Designing a minibinder for SlmA

The target is the nucleoid occlusion factor SlmA from Gammaproteobacteria.

Target sequence: MAGERKQAILEALARELEDRPGGKVTTAGLARAVGVSEAALYRHFPSKARMYEGLISFAEDGVFSRINQIMEDDKETRQRCARVLYLLLGFAERNPGIVRLLLGDALVGEHERLHERIQVFFERLQTQFRQILREARLREDVVLSVSSEAAAETLVIYLEGRMRQFLRTRFAVSPLSNWETEWRLIDRGMFS

Starting binder: MEELVKEILSDKKASSFFRFFFEFYVEQYKRNGGKLKVTDESFKGFNDYEKKLFEKFVEYISKQ

Predicted complex (target, then binder):
Amino acid sequence: MAGERKQAILEALARELEDRPGGKVTTAGLARAVGVSEAALYRHFPSKARMYEGLISFAEDGVFSRINQIMEDDKETRQRCARVLYLLLGFAERNPGIVRLLLGDALVGEHERLHERIQVFFERLQTQFRQILREARLREDVVLSVSSEAAAETLVIYLEGRMRQFLRTRFAVSPLSNWETEWRLIDRGMFS
Amino acid sequence: MEELVKEILSDKKASSFFRFFFEFYVEQYKRNGGKLKVTDESFKGFNDYEKKLFEKFVEYISKQ
Repeated sequence: MAGERKQAILEALARELEDRPGGKVTTAGLARAVGVSEAALYRHFPSKARMYEGLISFAEDGVFSRINQIMEDDKETRQRCARVLYLLLGFAERNPGIVRLLLGDALVGEHERLHERIQVFFERLQTQFRQILREARLREDVVLSVSSEAAAETLVIYLEGRMRQFLRTRFAVSPLSNWETEWRLIDRGMFS
Repeated sequence: MEELVKEILSDKKASSFFRFFFEFYVEQYKRNGGKLKVTDESFKGFNDYEKKLFEKFVEYISKQ
């Protein structure tokens, strides 16, 4: 049951991040939202920085579990890229509080290590896309117009840009709002 | 199946995280012609309550 308490804390953290746009999450506010003391929070997470790291890892584990299933279900490179990117954009749409965290929005005055943890998350995404694209080149599945490295970076930058617009518009403009058009542009530019 | 999916998605005790990934699995089931490969990894990030909700769906589709 300790794992369920940790998860409940992380879910509350995500909600607090979503509900307090532009504001800081305090451990007192979080404890109140969970219905526990601050001491009880600290028994599960020794610091707020560790709570944030836990939330990033929770999101990462969830997303990559489902990316792995996409990889098992689809063998075609363009489909793999499209479905993985669509999953990430949809996840962002449904999890505005986590978007705030991944963009560093709530982290002014927070431990420097959090920025490094966020970097690791985005590096893992870029590595995933690079692997998809390198495998396709080896199998001669598609012809890339640029290196696998440049293509993978472009996809992550696109995702991050959509997340930034979502945040900047106070969650009014969905990361998926122009998906079909924008995927078509990426597809034409990247795969020839 | 649509009634069960609607019931699960409307469950207010389930998180936004669960609802998003549950919808993902419903789509996978449809795309795969009424099949879904379910492993321990499929439950990643679900709490005990959410695991029970997902198991209802898994059991339902296993009888189809």

All structures and binding effects described here come from computational prediction, with none measured in a laboratory.

Mutant 1. E23D and F24E edit the binder's second helix, where E23 forms a salt bridge with target R94 and F24 rests against target R66, I70 and L87. The pair is predicted to diminish binding sharply, and no reliable complex emerges. Glutamate probably suits that partly greasy patch poorly, and the shorter aspartate may struggle to reach R94.

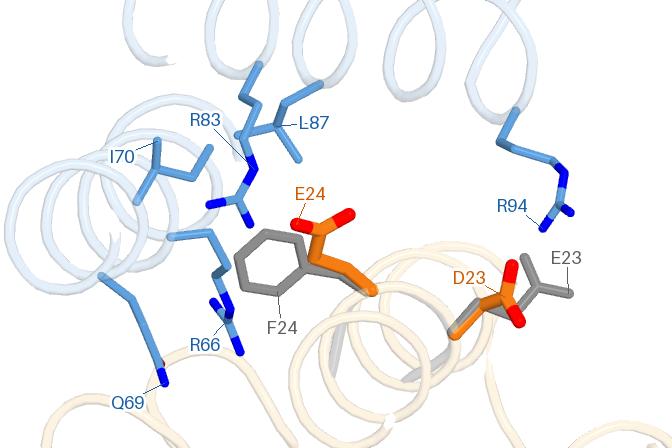
F24E and E23D overlaid on the earlier pose near target R66, I70, L87 and R94, with old side chains gray, new ones orange and target residues blue. The close-ups each come from a single predicted structure, whose polar contacts are dashed; the text follows the consensus of the predictions, so the two can differ.

Mutant 2. F20R and F21L replace neighboring rings on that helix. F20 contacts target L87, G90, F91 and R94, while F21 covers target G62, V63, R66 and F91. This mutant badly underperforms in silico, with no dependable placement. Arginine likely brings unwelcome charge to a hydrophobic surface beside R94, and leucine may fill less space.

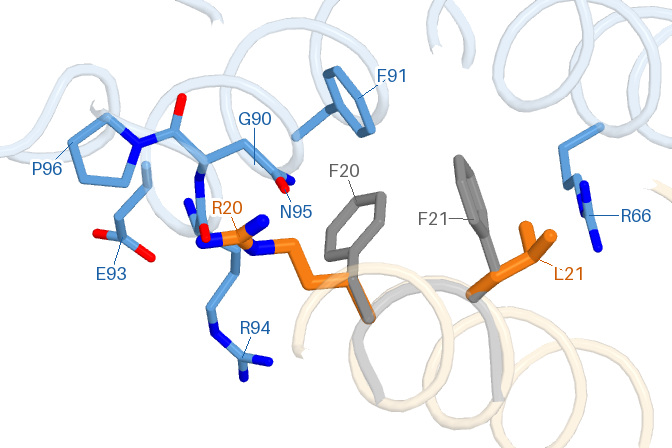
F20R and F21L overlaid on the earlier pose near target R66, G90, F91 and R94.

Mutant 3. E41Y and F46N fall in the binder's long loop. E41 hydrogen-bonds to target S65, and F46 leans on target R66. The edits are predicted to be strongly deleterious, leaving the binding mode uncertain. Losing either the polar contact or a ring that supports the loop could be responsible.

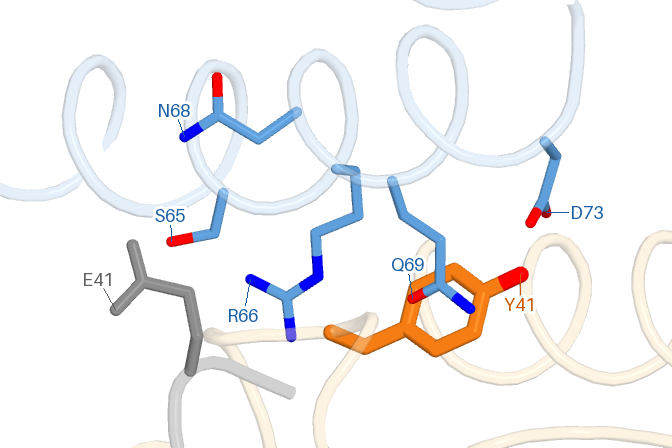
E41Y overlaid on the earlier pose near target S65, N68 and Q69.

Mutant 4. F24L shrinks the ring beside target R66, I70 and L87. K44R alters a loop lysine that lies along target D61 and S65, its backbone bonded to target R66. Predicted binding falls steeply. R44 keeps those contacts and adds a salt bridge to D61, but L24 only grazes target Y86 and L87, and binder Q28 loses its bond to target D73. The lost aromatic packing is the likelier culprit, though neither edit is tested alone.

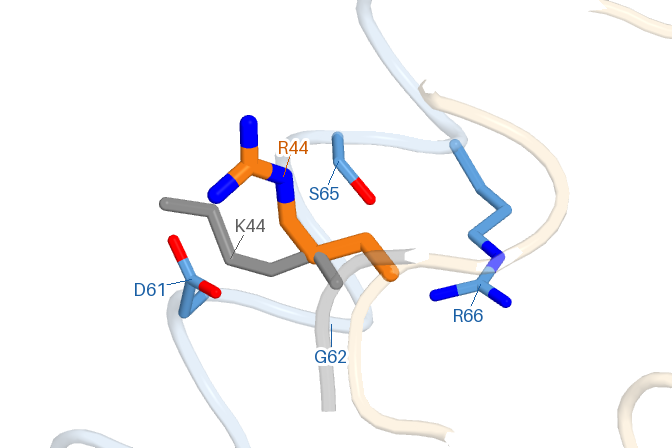
K44R beside target D61, S65 and R66.

Mutant 5. S16A removes a hydroxyl from a serine bonded to the backbone of target R94, and E50D shortens a third-helix acid near target E11. The mutant underperforms in silico. A16 makes no lasting contact, D50 still faces a like charge, and binder F24 slips off target L87. Contact seems to be lost without any relief from repulsion.

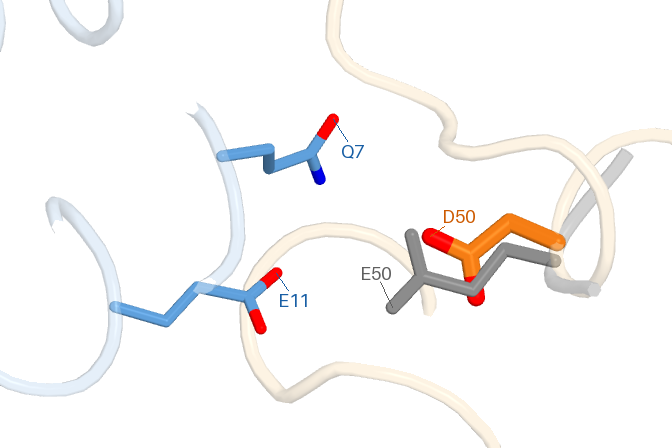
E50D near target Q7 and E11.

Mutant 6. The edits are R31W and S42E. R31 forms a salt bridge with target D74 while lying against the like-charged target R83, and the backbone of S42 bonds to target R66. The combination is predicted to diminish binding greatly, and its docking is unreliable. Tryptophan cannot replace the salt bridge, and glutamate might disturb the loop.

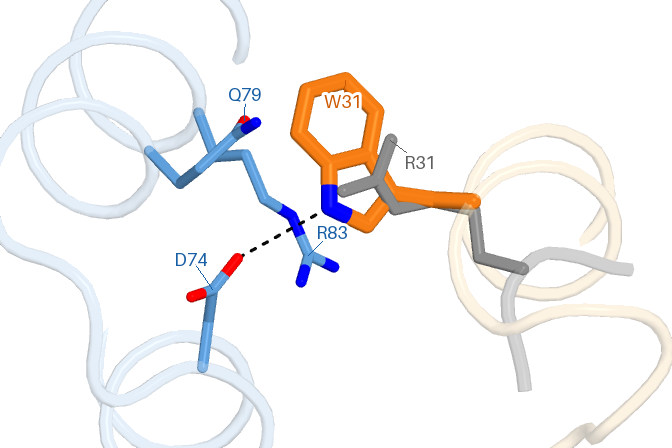
R31W among target D74, Q79 and R83.

Mutant 7. Y25N and Q28L change the second helix. Y25 lies against and hydrogen-bonds to target R66, while Q28 bonds to target D73 and R83. This mutant outperforms the starting binder in silico and becomes the working design. N25 now bonds to target Q69, L28 nestles against Q69 and D73, and binder F24 also reaches Q69. A closer fit around Q69 may outweigh the lost hydrogen bonds, which include that of binder S16 to target R94. Neither edit can be credited separately.

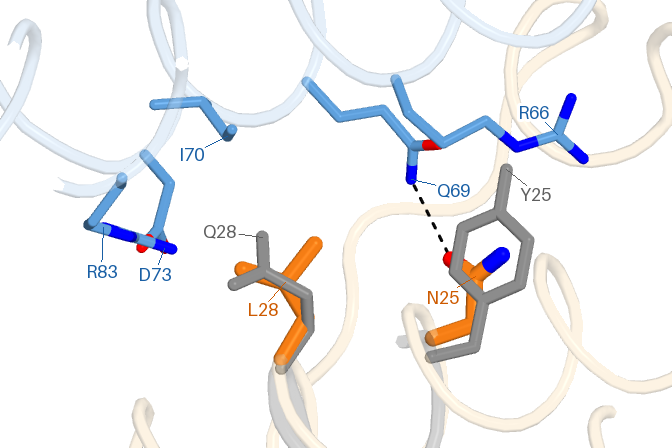
Q28L and Y25N among target R66, Q69, D73 and R83.

Mutant 8. K44P and E50I come next. K44 touches target D61 and S65 and bonds to target R66 through its backbone; E50 now bonds to target Q7, close to E11. The pair is predicted to be highly deleterious and yields no trustworthy complex. Proline may distort the loop, and isoleucine cannot keep the side-chain bond to Q7.

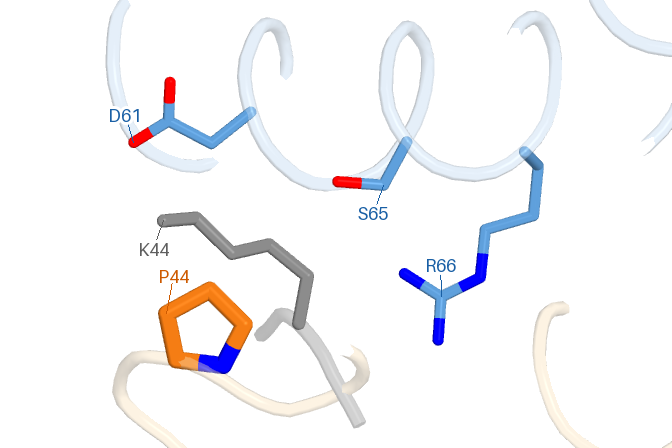
K44P overlaid on the earlier pose near target D61, S65 and R66.

Mutant 9. R31D and N32K alter the charges near the end of the second helix. R31 pairs with target D74, bonds to Q79 and adjoins R83, while N32 bonds to target D73. The mutant falls far below the working design in silico, without a credible pose. Placing an acid near D74 plausibly costs more than a lysine near D73 can recover.

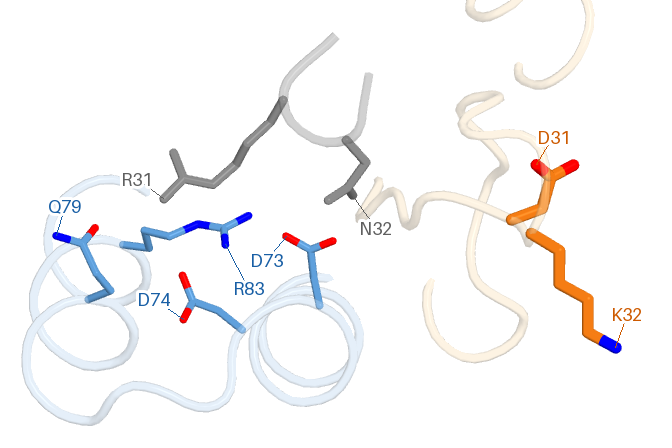
R31D and N32K overlaid on the earlier pose near target D73, D74, Q79 and R83.

Mutant 10. D48P and E50A remove acids from the third helix. D48 sits against the like-charged target E4 and bonds to it through the backbone, while E50 bonds to target Q7 near E11. The edits are predicted to diminish binding. P48 still touches E4 but lacks the hydrogen bond, and A50 has no stable partner. Those bonds may be worth more than the repulsion removed.

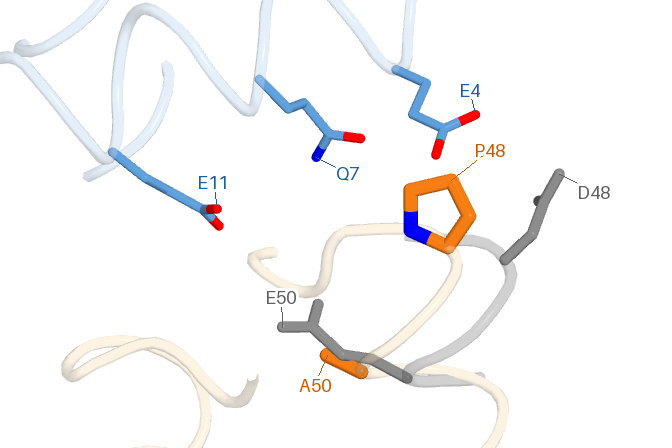
D48P and E50A near target E4, Q7 and E11.

Mutant 11. F20M replaces the ring against target L87, G90, F91 and R94, and K37A trims a loop lysine paired with target E72. In silico this underperforms by a wide margin, with the binder's position unresolved. Flexible methionine may be a poor substitute for a flat ring, but the missing salt bridge could also matter.

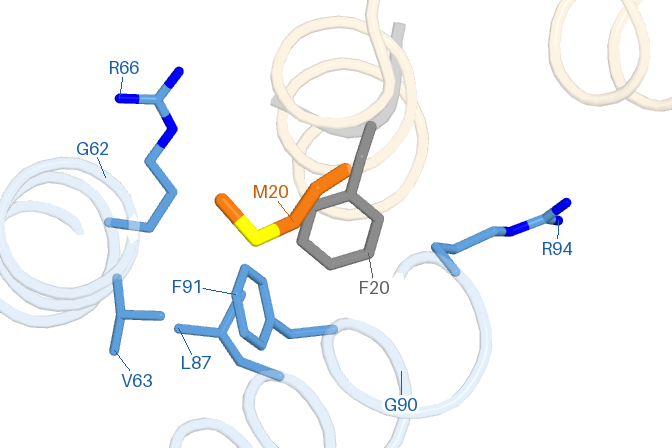
F20M near target L87, G90, F91 and R94.

Mutant 12. S15G and E41D both shorten loop residues. S15 touches and hydrogen-bonds to target E11, and E41 does the same with target S65 and N68. The pair is predicted to boost binding, so it is carried forward in the working design. D41 preserves the glutamate's contacts. G15 hardly meets E11, but the backbone of binder S16 now bonds to it, and binder F17 shifts from E11 to target L55. Glycine may let this segment settle, or the shorter acid may hold its bonds more economically.

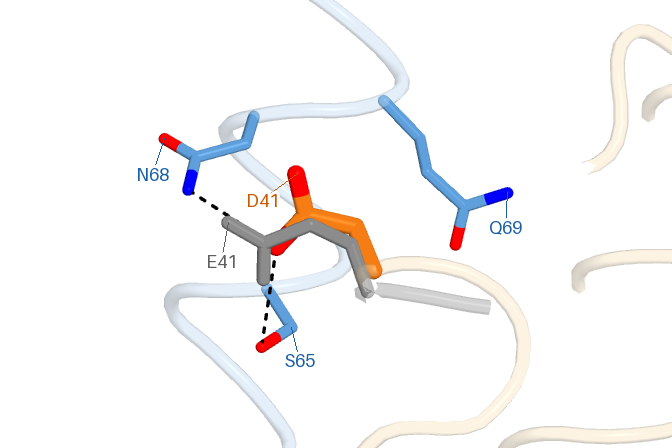
E41D beside target S65, N68 and Q69.

Mutant 13. S16K and F46K each introduce a lysine. S16 has that backbone bond to target E11, while F46 now only brushes target R66. The result is predicted to be severely deleterious. K16 gains a salt bridge to target E18 and a bond to the backbone of target R94, but K46 puts positive charge beside R66. Binder D41, S42 and K44 all lose contacts, suggesting an unsettled loop.

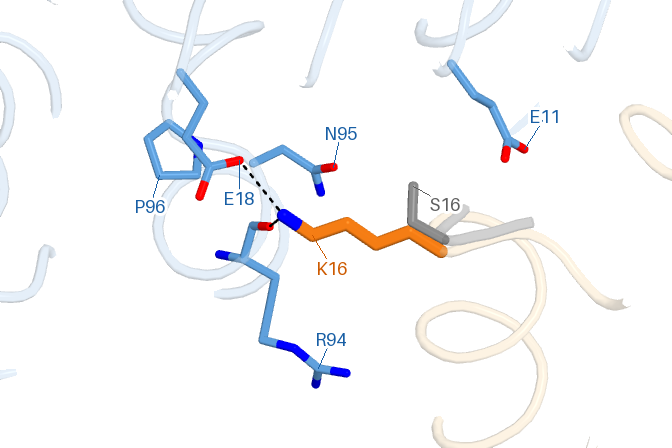
K16 of the S16K edit near target E11, E18 and R94.

Mutant 14. F17K is combined with K44R. F17 sits among target L55, F58, A59, F91, N95 and I98, and K44 contacts target D61, S65 and R66. This mutant heavily underperforms in silico and has no convincing docked structure. Putting a charge into a largely hydrophobic pocket is the likelier cause, though K44R also appeared in unsuccessful mutant 4.

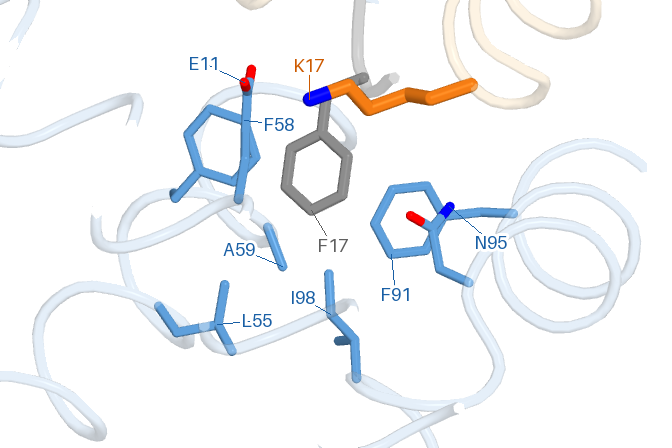
F17K among target L55, F58, A59, F91 and I98.

Mutant 15. F17Y adds a hydroxyl to the ring in that same pocket, and N32D converts the amide bonded to target D73 into an acid. Together they are predicted to diminish binding substantially. Y17 bonds to the backbone of target F58 and G62 but leaves L55, A59, N95 and I98. D32 faces the like charge of D73, and binder D41 loses its bonds to target S65 and N68. Both a displaced ring and repulsion probably contribute.

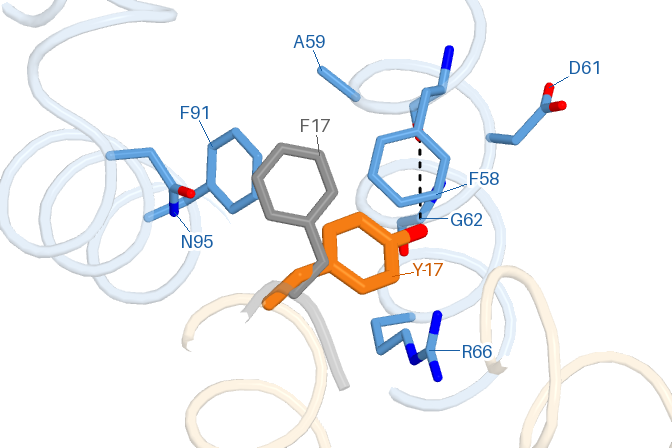
F17Y near target F58, G62 and F91.

The best design overall is mutant 12, carrying S15G, Y25N, Q28L and E41D. It far outperforms the starting binder in silico, and its interface is predicted with confidence.

Final binder: MEELVKEILSDKKAGSFFRFFFEFNVELYKRNGGKLKVTDDSFKGFNDYEKKLFEKFVEYISKQ

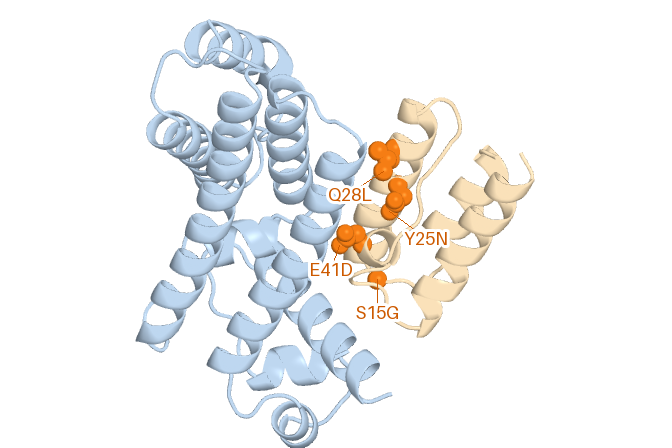
The final complex, with the target pale blue, the binder pale orange and side chains differing from the start as orange spheres.

Since every edit comes in a pair, preferences at single positions are inferences. The predictions favor phenylalanine at binder positions 17, 20, 21 and 24, covering the target's hydrophobic surface from L55 and F58 across F91 to I70 and L87. Every mutant with a charged, aliphatic or hydroxylated replacement there does much worse.

Around that core, the predictions favor binder N25 and L28 against target Q69, and complementary charges: binder E23 with target R94, binder R31 with target D73 and D74, and binder K37 with target E72. They also favor a neutral amide at binder 32, glycine at 15, and a short acid at 41 bonding to target S65 and N68. Binder S42 and K44 hold target R66 through their backbones, and binder E50 bonds to target Q7.

The modelled results argue against acids facing target D73 or D74, lysine beside target R66, proline where the backbone makes hydrogen bonds, and giving up aromatic packing for an extra polar contact.